Scientist: The target is a DUF4936 domain-containing protein: MAISETGRIHYFIYYRIRAGVDRDDAHANVRAMQAAIAARTRVAGRLMERRGDDATWMEIYESVADPAAFEATLNAETEAHRLADLIEPGSARHLERFVECA

The starting minibinder is: NNKFSAPGEIATKEEIELAERHFKDVLKGADMLARNVKDPKELIKRLDSALVIADMLKENYQDAVAQNPKVKELLEKVQARIKELKAEAKS

This is the structural model for those sequences.
């Protein structure tokens, strides 16, 4: 669907970090992935931790005009940076797409 | 920026604007979920995810929420709206 109005998409993605993973290494890996995504899409990512449970992290990507192209890059870079290795076994990578309505 | 000022510090203008934007994103997103997700059980699951997101945003923007009445009111509206939508989905 071509976005002819203010139909930009905001992505909120959260997951639990695998026990035993070095948290500084994991953080650097996600930051490197986000830099690669920004280089290809010009969408800068943010990374947050859940304060009361520092095992849950959230990536935020805002105001995406071309969701299909962005998601293709997001999926490719997620795989290239091996994010599955950081995520707690048996848990899901939760992804919410919130559409910006005019 | 992955982190903002330590708790108890004055929220910057940029921090306040980001908090408002992200809370509005969640609010509009929750309303859209209610319009588009037809299965009540799936909708409730998605609204629970929206609450997790709102809670994480609250924690990360805690100074803006504590110091700016508009930001606090917006967060309260987000939480109240999601709970309302969940109640409607259960009825």
């Amino acid at each position: 669907m071509a976005i002819s109005e203010t139909g930009r998409i905001h992505y909120f993605i959260y997951y639990r970090i695998r026990a035993g993973v070095d948290r500084d290494d994991a953080h650097a890996n996600v930051r490197a992935m986000q830099a690669a995504i920004a280089a290809r899409t010009r969408v800068a990512g943010r990374l947050m931790e859940r304060r009361g449970d520092d095992a849950t992290w959230m990536e935020i990507y805002e105001s995406v005009a071309d969701p299909a192209a962005f998601e293709a890059t997001l999926n490719a870079e997620t795989e290239a940076h091996r994010l599955a290795d950081l995520i707690e076994p048996g848990s899901a990578r939760h992804l919410e797409r919130f559409v910006e309505c005019a | 920026n992955n982190k903002f000022s330590a708790p108890g510090e004055i929220a910057t203008k940029e921090e306040i604007e980001l908090a408002e934007r992200h809370f509005k994103d969640v609010l509009k997103g929750a309303d859209m979920l209610a319009r588009n997700v037809k299965d009540p059980k799936e909708l409730i699951k998605r609204l629970d995810s929206a609450l997790v997101i709102a809670d994480m945003l609250k924690e990360n923007y805690q100074d803006a929420v504590a110091q700016n009445p508009k930001v606090k009111e917006l967060l309260e509206k987000v939480q109240a709206r999601i709970k309302e939508l969940k109640a409607e989905a259960k009825s």

All structures and binding outcomes here are computed, not measured.

In the binder, Ile53 on helix 2 nestles among the target's Phe12, Tyr14, Met58, Glu96 and Phe98. Is I53K an upgrade?

Colleague: No, a large predicted downgrade, with no reliable docking. Lysine probably cannot afford to bury its charge in that mostly hydrophobic patch.

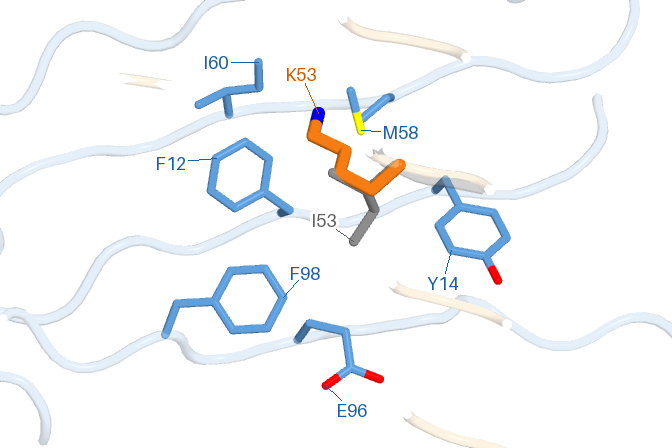
I53K overlaid on the earlier pose, with the old side chain gray, the new orange, and target residues including Phe12, Tyr14 and Phe98 blue. Throughout, dashed lines are the polar contacts of just the one model drawn; the text goes by what most predictions agree on, which may be fewer bonds.

Scientist: Binder Asn2 touches target Arg31, binder Arg46 salt-bridges target Glu96, and binder Leu57 meets target Phe12, Met48 and Met58. Does N2E+R46L+L57M compromise binding?

Colleague: Yes, severely, in the prediction. No dependable complex emerges. Removing the salt bridge or reshaping the hydrophobic contact could be responsible, but the swaps aren't separated.

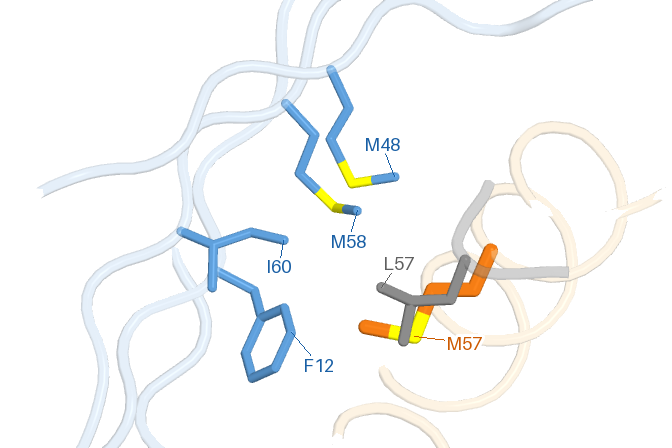
L57M beside target Phe12, Met48, Met58 and Ile60.

Scientist: Pro7, in a binder loop, rests against target Arg51. True or false: P7V would boost affinity.

Colleague: False; predicted affinity stays about level. Valine makes no lasting contact, so the proline's contribution seems dispensable.

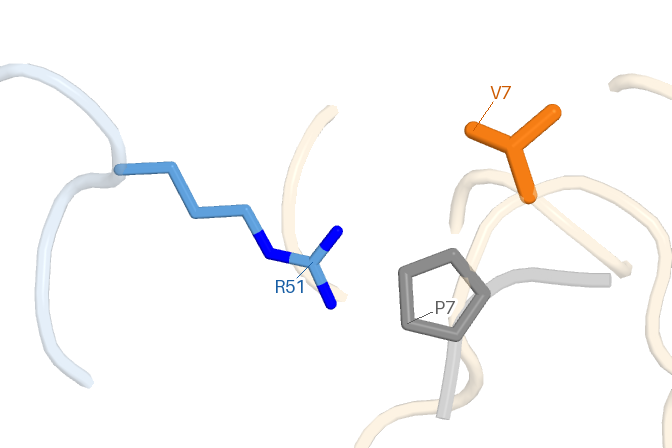
P7V with target Arg51.

Scientist: Lys28, on the binder's helix 1, only grazes target Val99. Is the K28S variant an improvement?

Colleague: Yes, a predicted improvement, and it becomes the working design. Serine hydrogen-bonds to the backbone of target Val99 and touches Cys101, while binder Asp55 gains a salt bridge to target Arg50. A short hydroxyl side chain may suit that backbone better than a long, charged one.

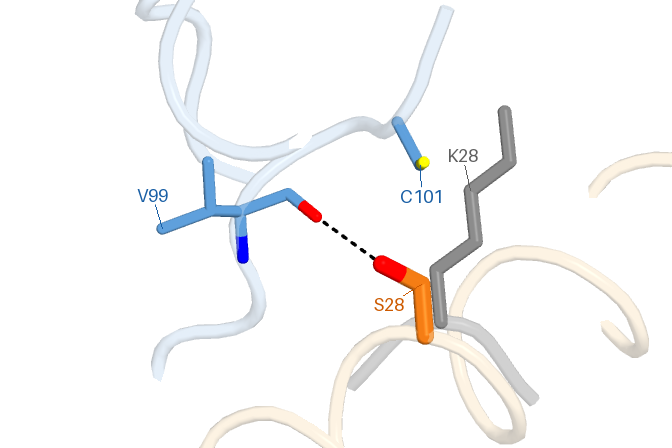
K28S beside target Val99 and Cys101.

Scientist: Binder Asn2 now brushes target Arg31 and Leu47, binder Leu57 retains its hydrophobic partners, and binder Glu59 hydrogen-bonds to target Arg51's backbone. Is N2L+L57Q+E59Q an upgrade?

Colleague: No, a steep computed downgrade, without a trustworthy binding position. Polar glutamine against target Phe12 and Met58 is a plausible cause, though the other swaps may contribute.

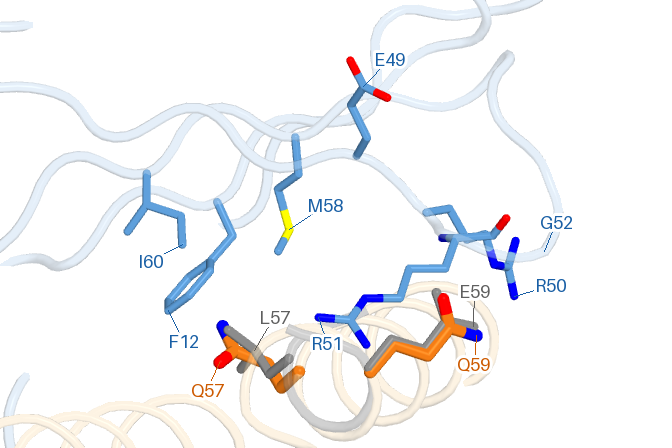
L57Q+E59Q overlaid on the earlier pose, near target Phe12, Arg51 and Met58.

Scientist: Binder Asn2 has only those faint contacts, and its loop neighbor Phe4 has no steady partner. Does N2V+F4Q compromise binding?

Colleague: No, it's predicted to roughly match the working design, which stays. Neither new residue engages the target, suggesting this stretch contributes little.

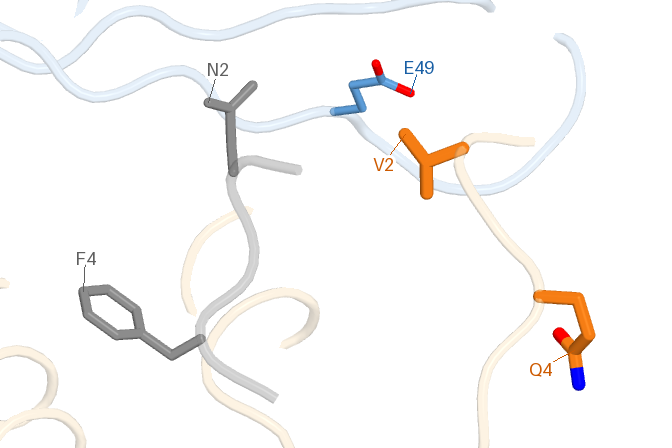
N2V+F4Q with target Glu49, the old binder overlaid on the new pose.

Scientist: Binder His22 lies against target Ile60 and hydrogen-bonds to Glu62. True or false: H22R would raise affinity.

Colleague: False; modelled affinity falls sharply. Arginine salt-bridges target Glu62 but approaches the positive target Arg46, which loses its contact with binder Leu18. Repulsion and extra length probably outweigh the new pairing.

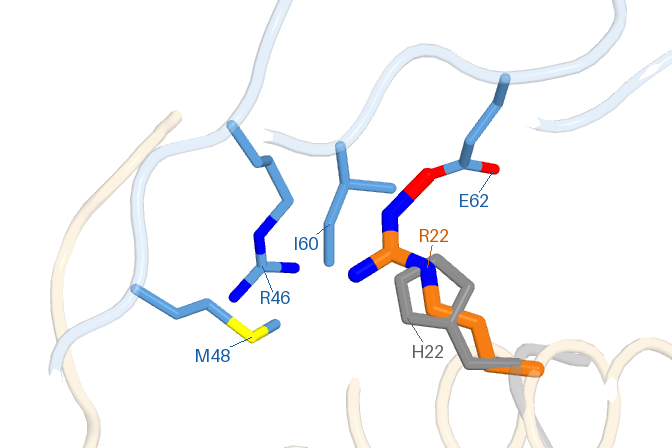
H22R among target Arg46, Met48, Ile60 and Glu62.

Scientist: Binder Leu18 and Leu33 touch target Arg46 and Phe98, respectively. Does L18V+L33P improve binding?

Colleague: No, predicted binding is about the same, so neither swap is kept. Valine preserves its contact, while proline has none. Binder Val26 now reaches target Phe12, perhaps compensating.

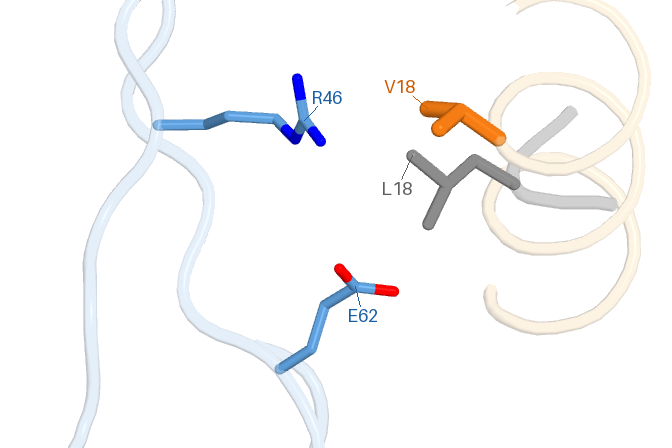
L18V near target Arg46 and Glu62.

Scientist: Binder Met32 leans on target Val99, while binder Ser49 hydrogen-bonds to target Tyr14 and touches Glu96. Is M32Y+S49R an upgrade?

Colleague: Yes, a predicted upgrade, and both join the working design. Tyrosine covers target Val99 and Cys101, and arginine salt-bridges target Glu96. Broader packing, charge pairing or both could explain the gain.

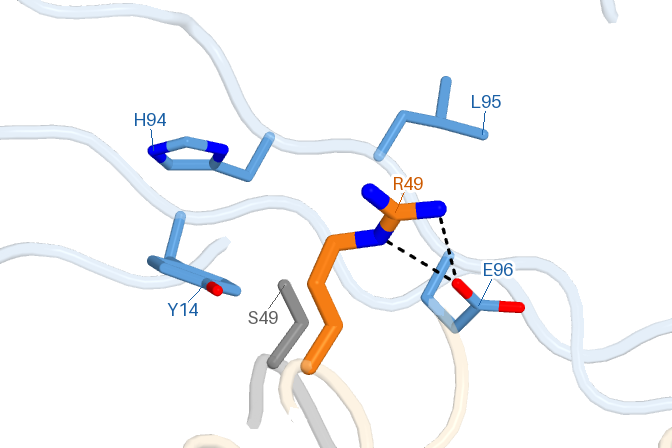
S49R with target Tyr14, His94, Leu95 and Glu96.

Scientist: Binder Met56 contacts target Tyr14, Arg50, Thr56 and Met58. Binder Asn60 and Gln62 touch target Met48 and Arg51, respectively. Does M56I+N60L+Q62V compromise binding?

Colleague: Yes, computed binding weakens. Isoleucine keeps the same partners and leucine touches target Met48, Glu49 and Arg50, but valine loses contact. Binder Leu57 also leaves target Met48. This charged edge may prefer polar partners at binder positions 60 and 62, though no swap is isolated.

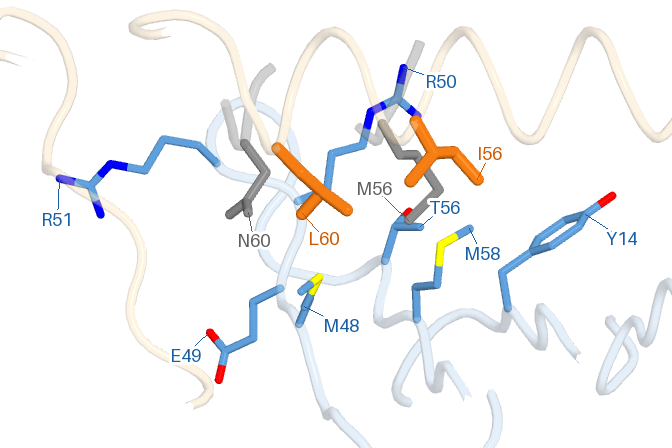
M56I+N60L near target Met48, Glu49, Arg50 and Met58.

Scientist: Binder Leu18 sits against target Arg46. True or false: L18D would boost affinity.

Colleague: False; expected affinity goes down, although aspartate forms a salt bridge with that arginine. The pairing may not repay the cost of shedding water and giving up the nonpolar contact that leucine or valine supplies.

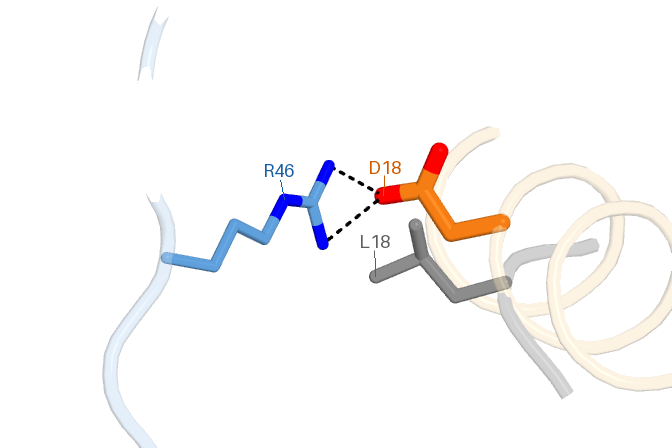
L18D beside target Arg46.

Scientist: Binder Ala30 and Leu33 skim target Phe98 and Glu96, respectively, and binder Met56 meets target Tyr14, Arg50, Thr56 and Met58. Does A30L+L33F+M56F represent an improvement?

Colleague: Yes, a modelled improvement, and the working design takes all three. Binder Phe33 lies against target Glu96 and Phe98, while binder Phe56 spreads over target Met48, Glu49, Arg50, Thr56, Trp57 and Met58. The new leucine has no steady partner. The rings plausibly cover the target's strands more fully, but neither can be credited alone.

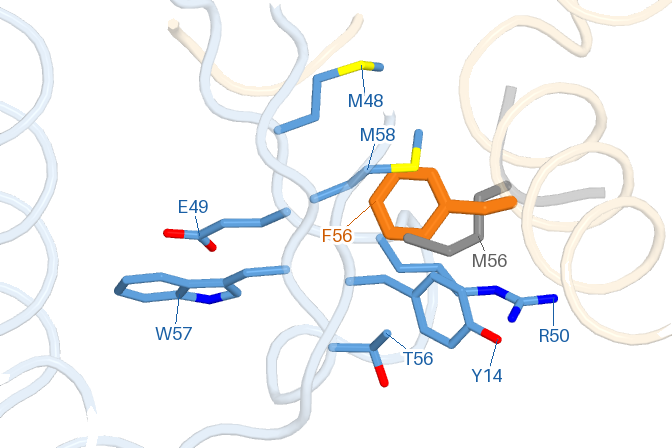
M56F among target residues including Met48, Arg50, Trp57 and Met58.

Scientist: Binder Gly29 lightly contacts target Phe98 and Val99, and binder Glu59 grazes target Arg50 and Arg51. Is G29A+E59K an upgrade?

Colleague: No, a major predicted downgrade, with no convincing bound arrangement. Alanine's methyl might crowd a close approach, or lysine might repel the arginines.

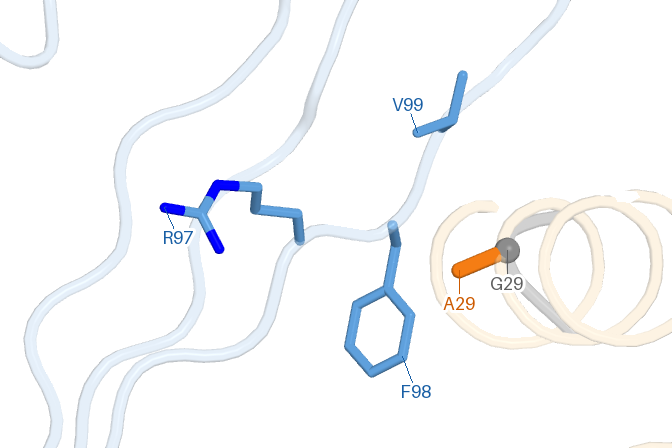
G29A overlaid on the earlier pose, beside target Arg97, Phe98 and Val99.

Scientist: Binder Asp25 hydrogen-bonds to target His10 and touches Phe12, close to the like-charged Glu62. Binder Phe56 covers its broad patch, and binder Gln62 touches target Arg51. Does D25G+F56M+Q62E compromise binding?

Colleague: Yes, predicted binding suffers badly. Glycine scarcely reaches target His10 and Phe98, and methionine lacks the contact with target Met48, though glutamate salt-bridges target Arg51. Lost packing, or a helix loosened by glycine, may dominate.

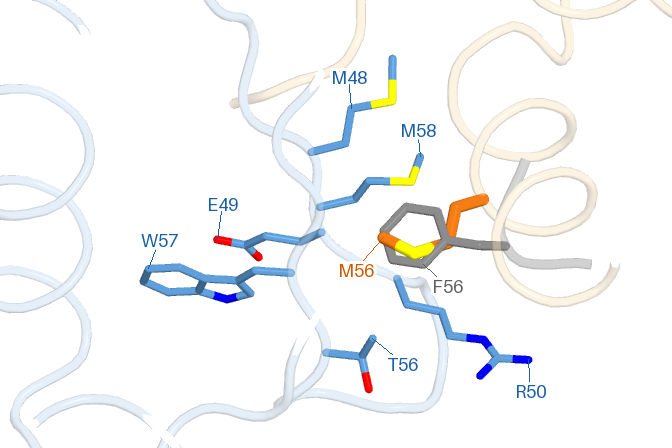
F56M with target residues including Met48, Arg50, Trp57 and Met58.

Scientist: Binder Asp25 again starts against target His10 and Phe12, and binder Asp63 salt-bridges target Arg51. True or false: D25I+D63N would increase affinity.

Colleague: False; computed affinity is roughly unchanged, and the working design stands. Isoleucine contacts target His10, Phe12 and Phe98, while asparagine only brushes Arg51. Added packing may offset the lost polar bonds.

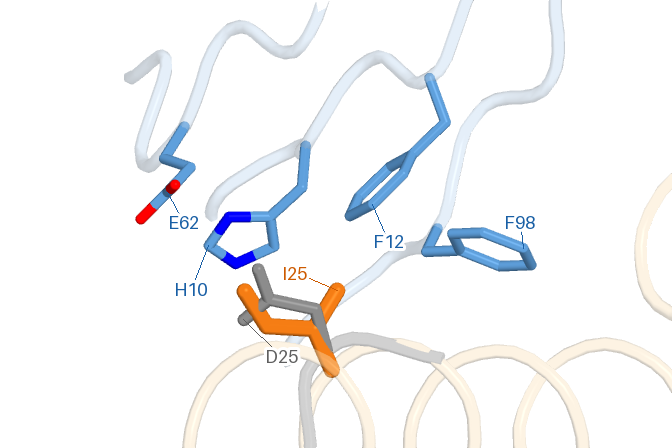
D25I among target His10, Phe12, Glu62 and Phe98.

Scientist: In the binder, Asn1 has no stable contact, Asp25 has those same partners, and Val52 touches target Tyr14. Is the N1D+D25Y+V52F variant an improvement?

Colleague: No, it's predicted to be neither better nor worse, and isn't kept. Tyrosine meets target His10 and Phe12 and hydrogen-bonds to Glu62, phenylalanine adds target Thr56, and the new aspartate stays free. The contacts don't explain why nothing is gained.

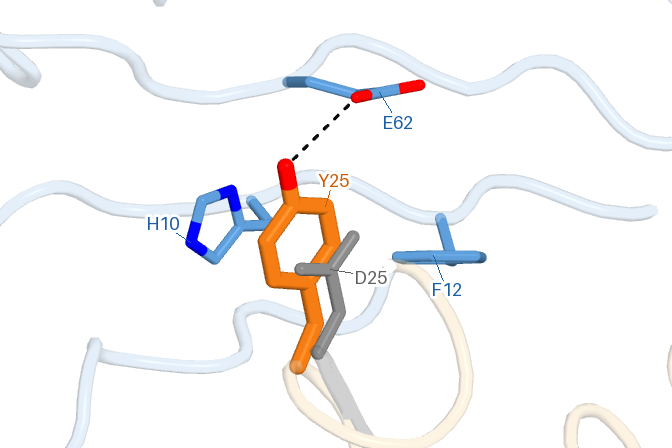
D25Y beside target His10, Phe12 and Glu62.

Scientist: Binder Phe33 touches target Glu96 and Phe98, and binder Ile53 still fills the patch around target Phe12, Tyr14 and Met58. Is F33W+I53A an upgrade?

Colleague: No, a large predicted downgrade, and the binder docks differently. Tryptophan hydrogen-bonds to target Asn29 and touches His81, while alanine meets target Ala36. Shrinking a central anchor, adding a bulkier ring, or both probably disrupt the original fit.

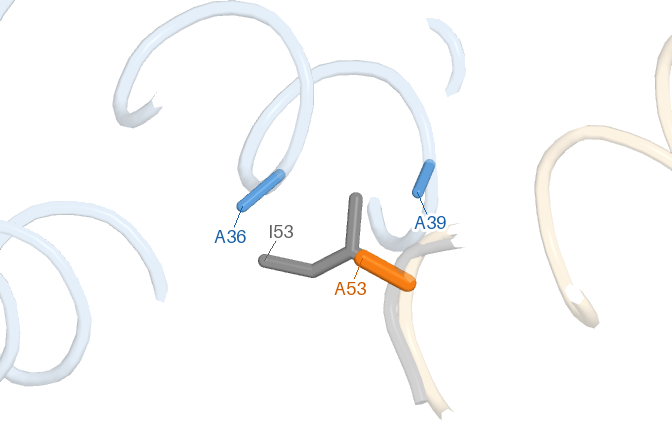
I53A near target Ala36 and Ala39, the old binder overlaid on the new pose.

Scientist: Which design comes out best overall?

Colleague: The one carrying K28S+A30L+M32Y+L33F+S49R+M56F, predicted to bind far better than the start: NNKFSAPGEIATKEEIELAERHFKDVLSGLDYFARNVKDPKELIKRLDRALVIADFLKENYQDAVAQNPKVKELLEKVQARIKELKAEAKS

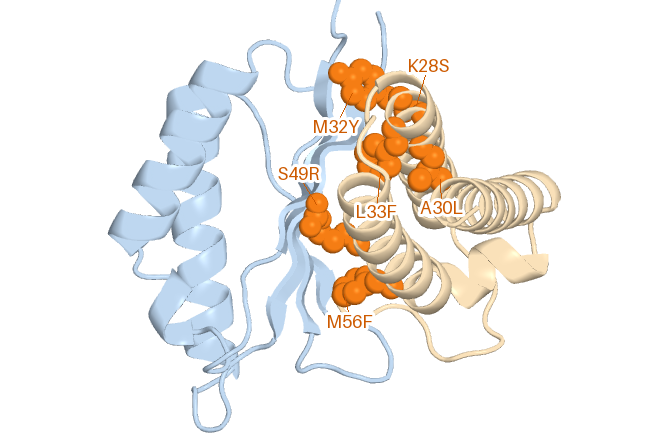
The final complex, with the target pale blue, the binder pale orange and side chains changed from the start as orange spheres.

Scientist: What does this target want from a binder?

Colleague: The predictions favor two helices laying a hydrophobic core across its strands. Binder Ile53 and Leu57 cover target Phe12 and Met58, flanked by aromatics at binder positions 32, 33 and 56, each introduced alongside other swaps.

Around that core, they favor binder Arg46 and Arg49 pairing with target Glu96, binder His22 hydrogen-bonding to target Glu62, a small serine at binder position 28 and a nonpolar residue at 18. Binder position 25 appears to accept varied side chains that reach target His10 and Phe12, while the binder's opening loop seems to matter little.

They disfavor lysine at binder position 53, arginine at 22 and aspartate at 18, so a new salt bridge alone is no guarantee. Less certainly, because the swaps come in groups, they warn against shrinking 25 or 53, enlarging Gly29, making 57 polar, or placing positive charge beside target Arg50 and Arg51.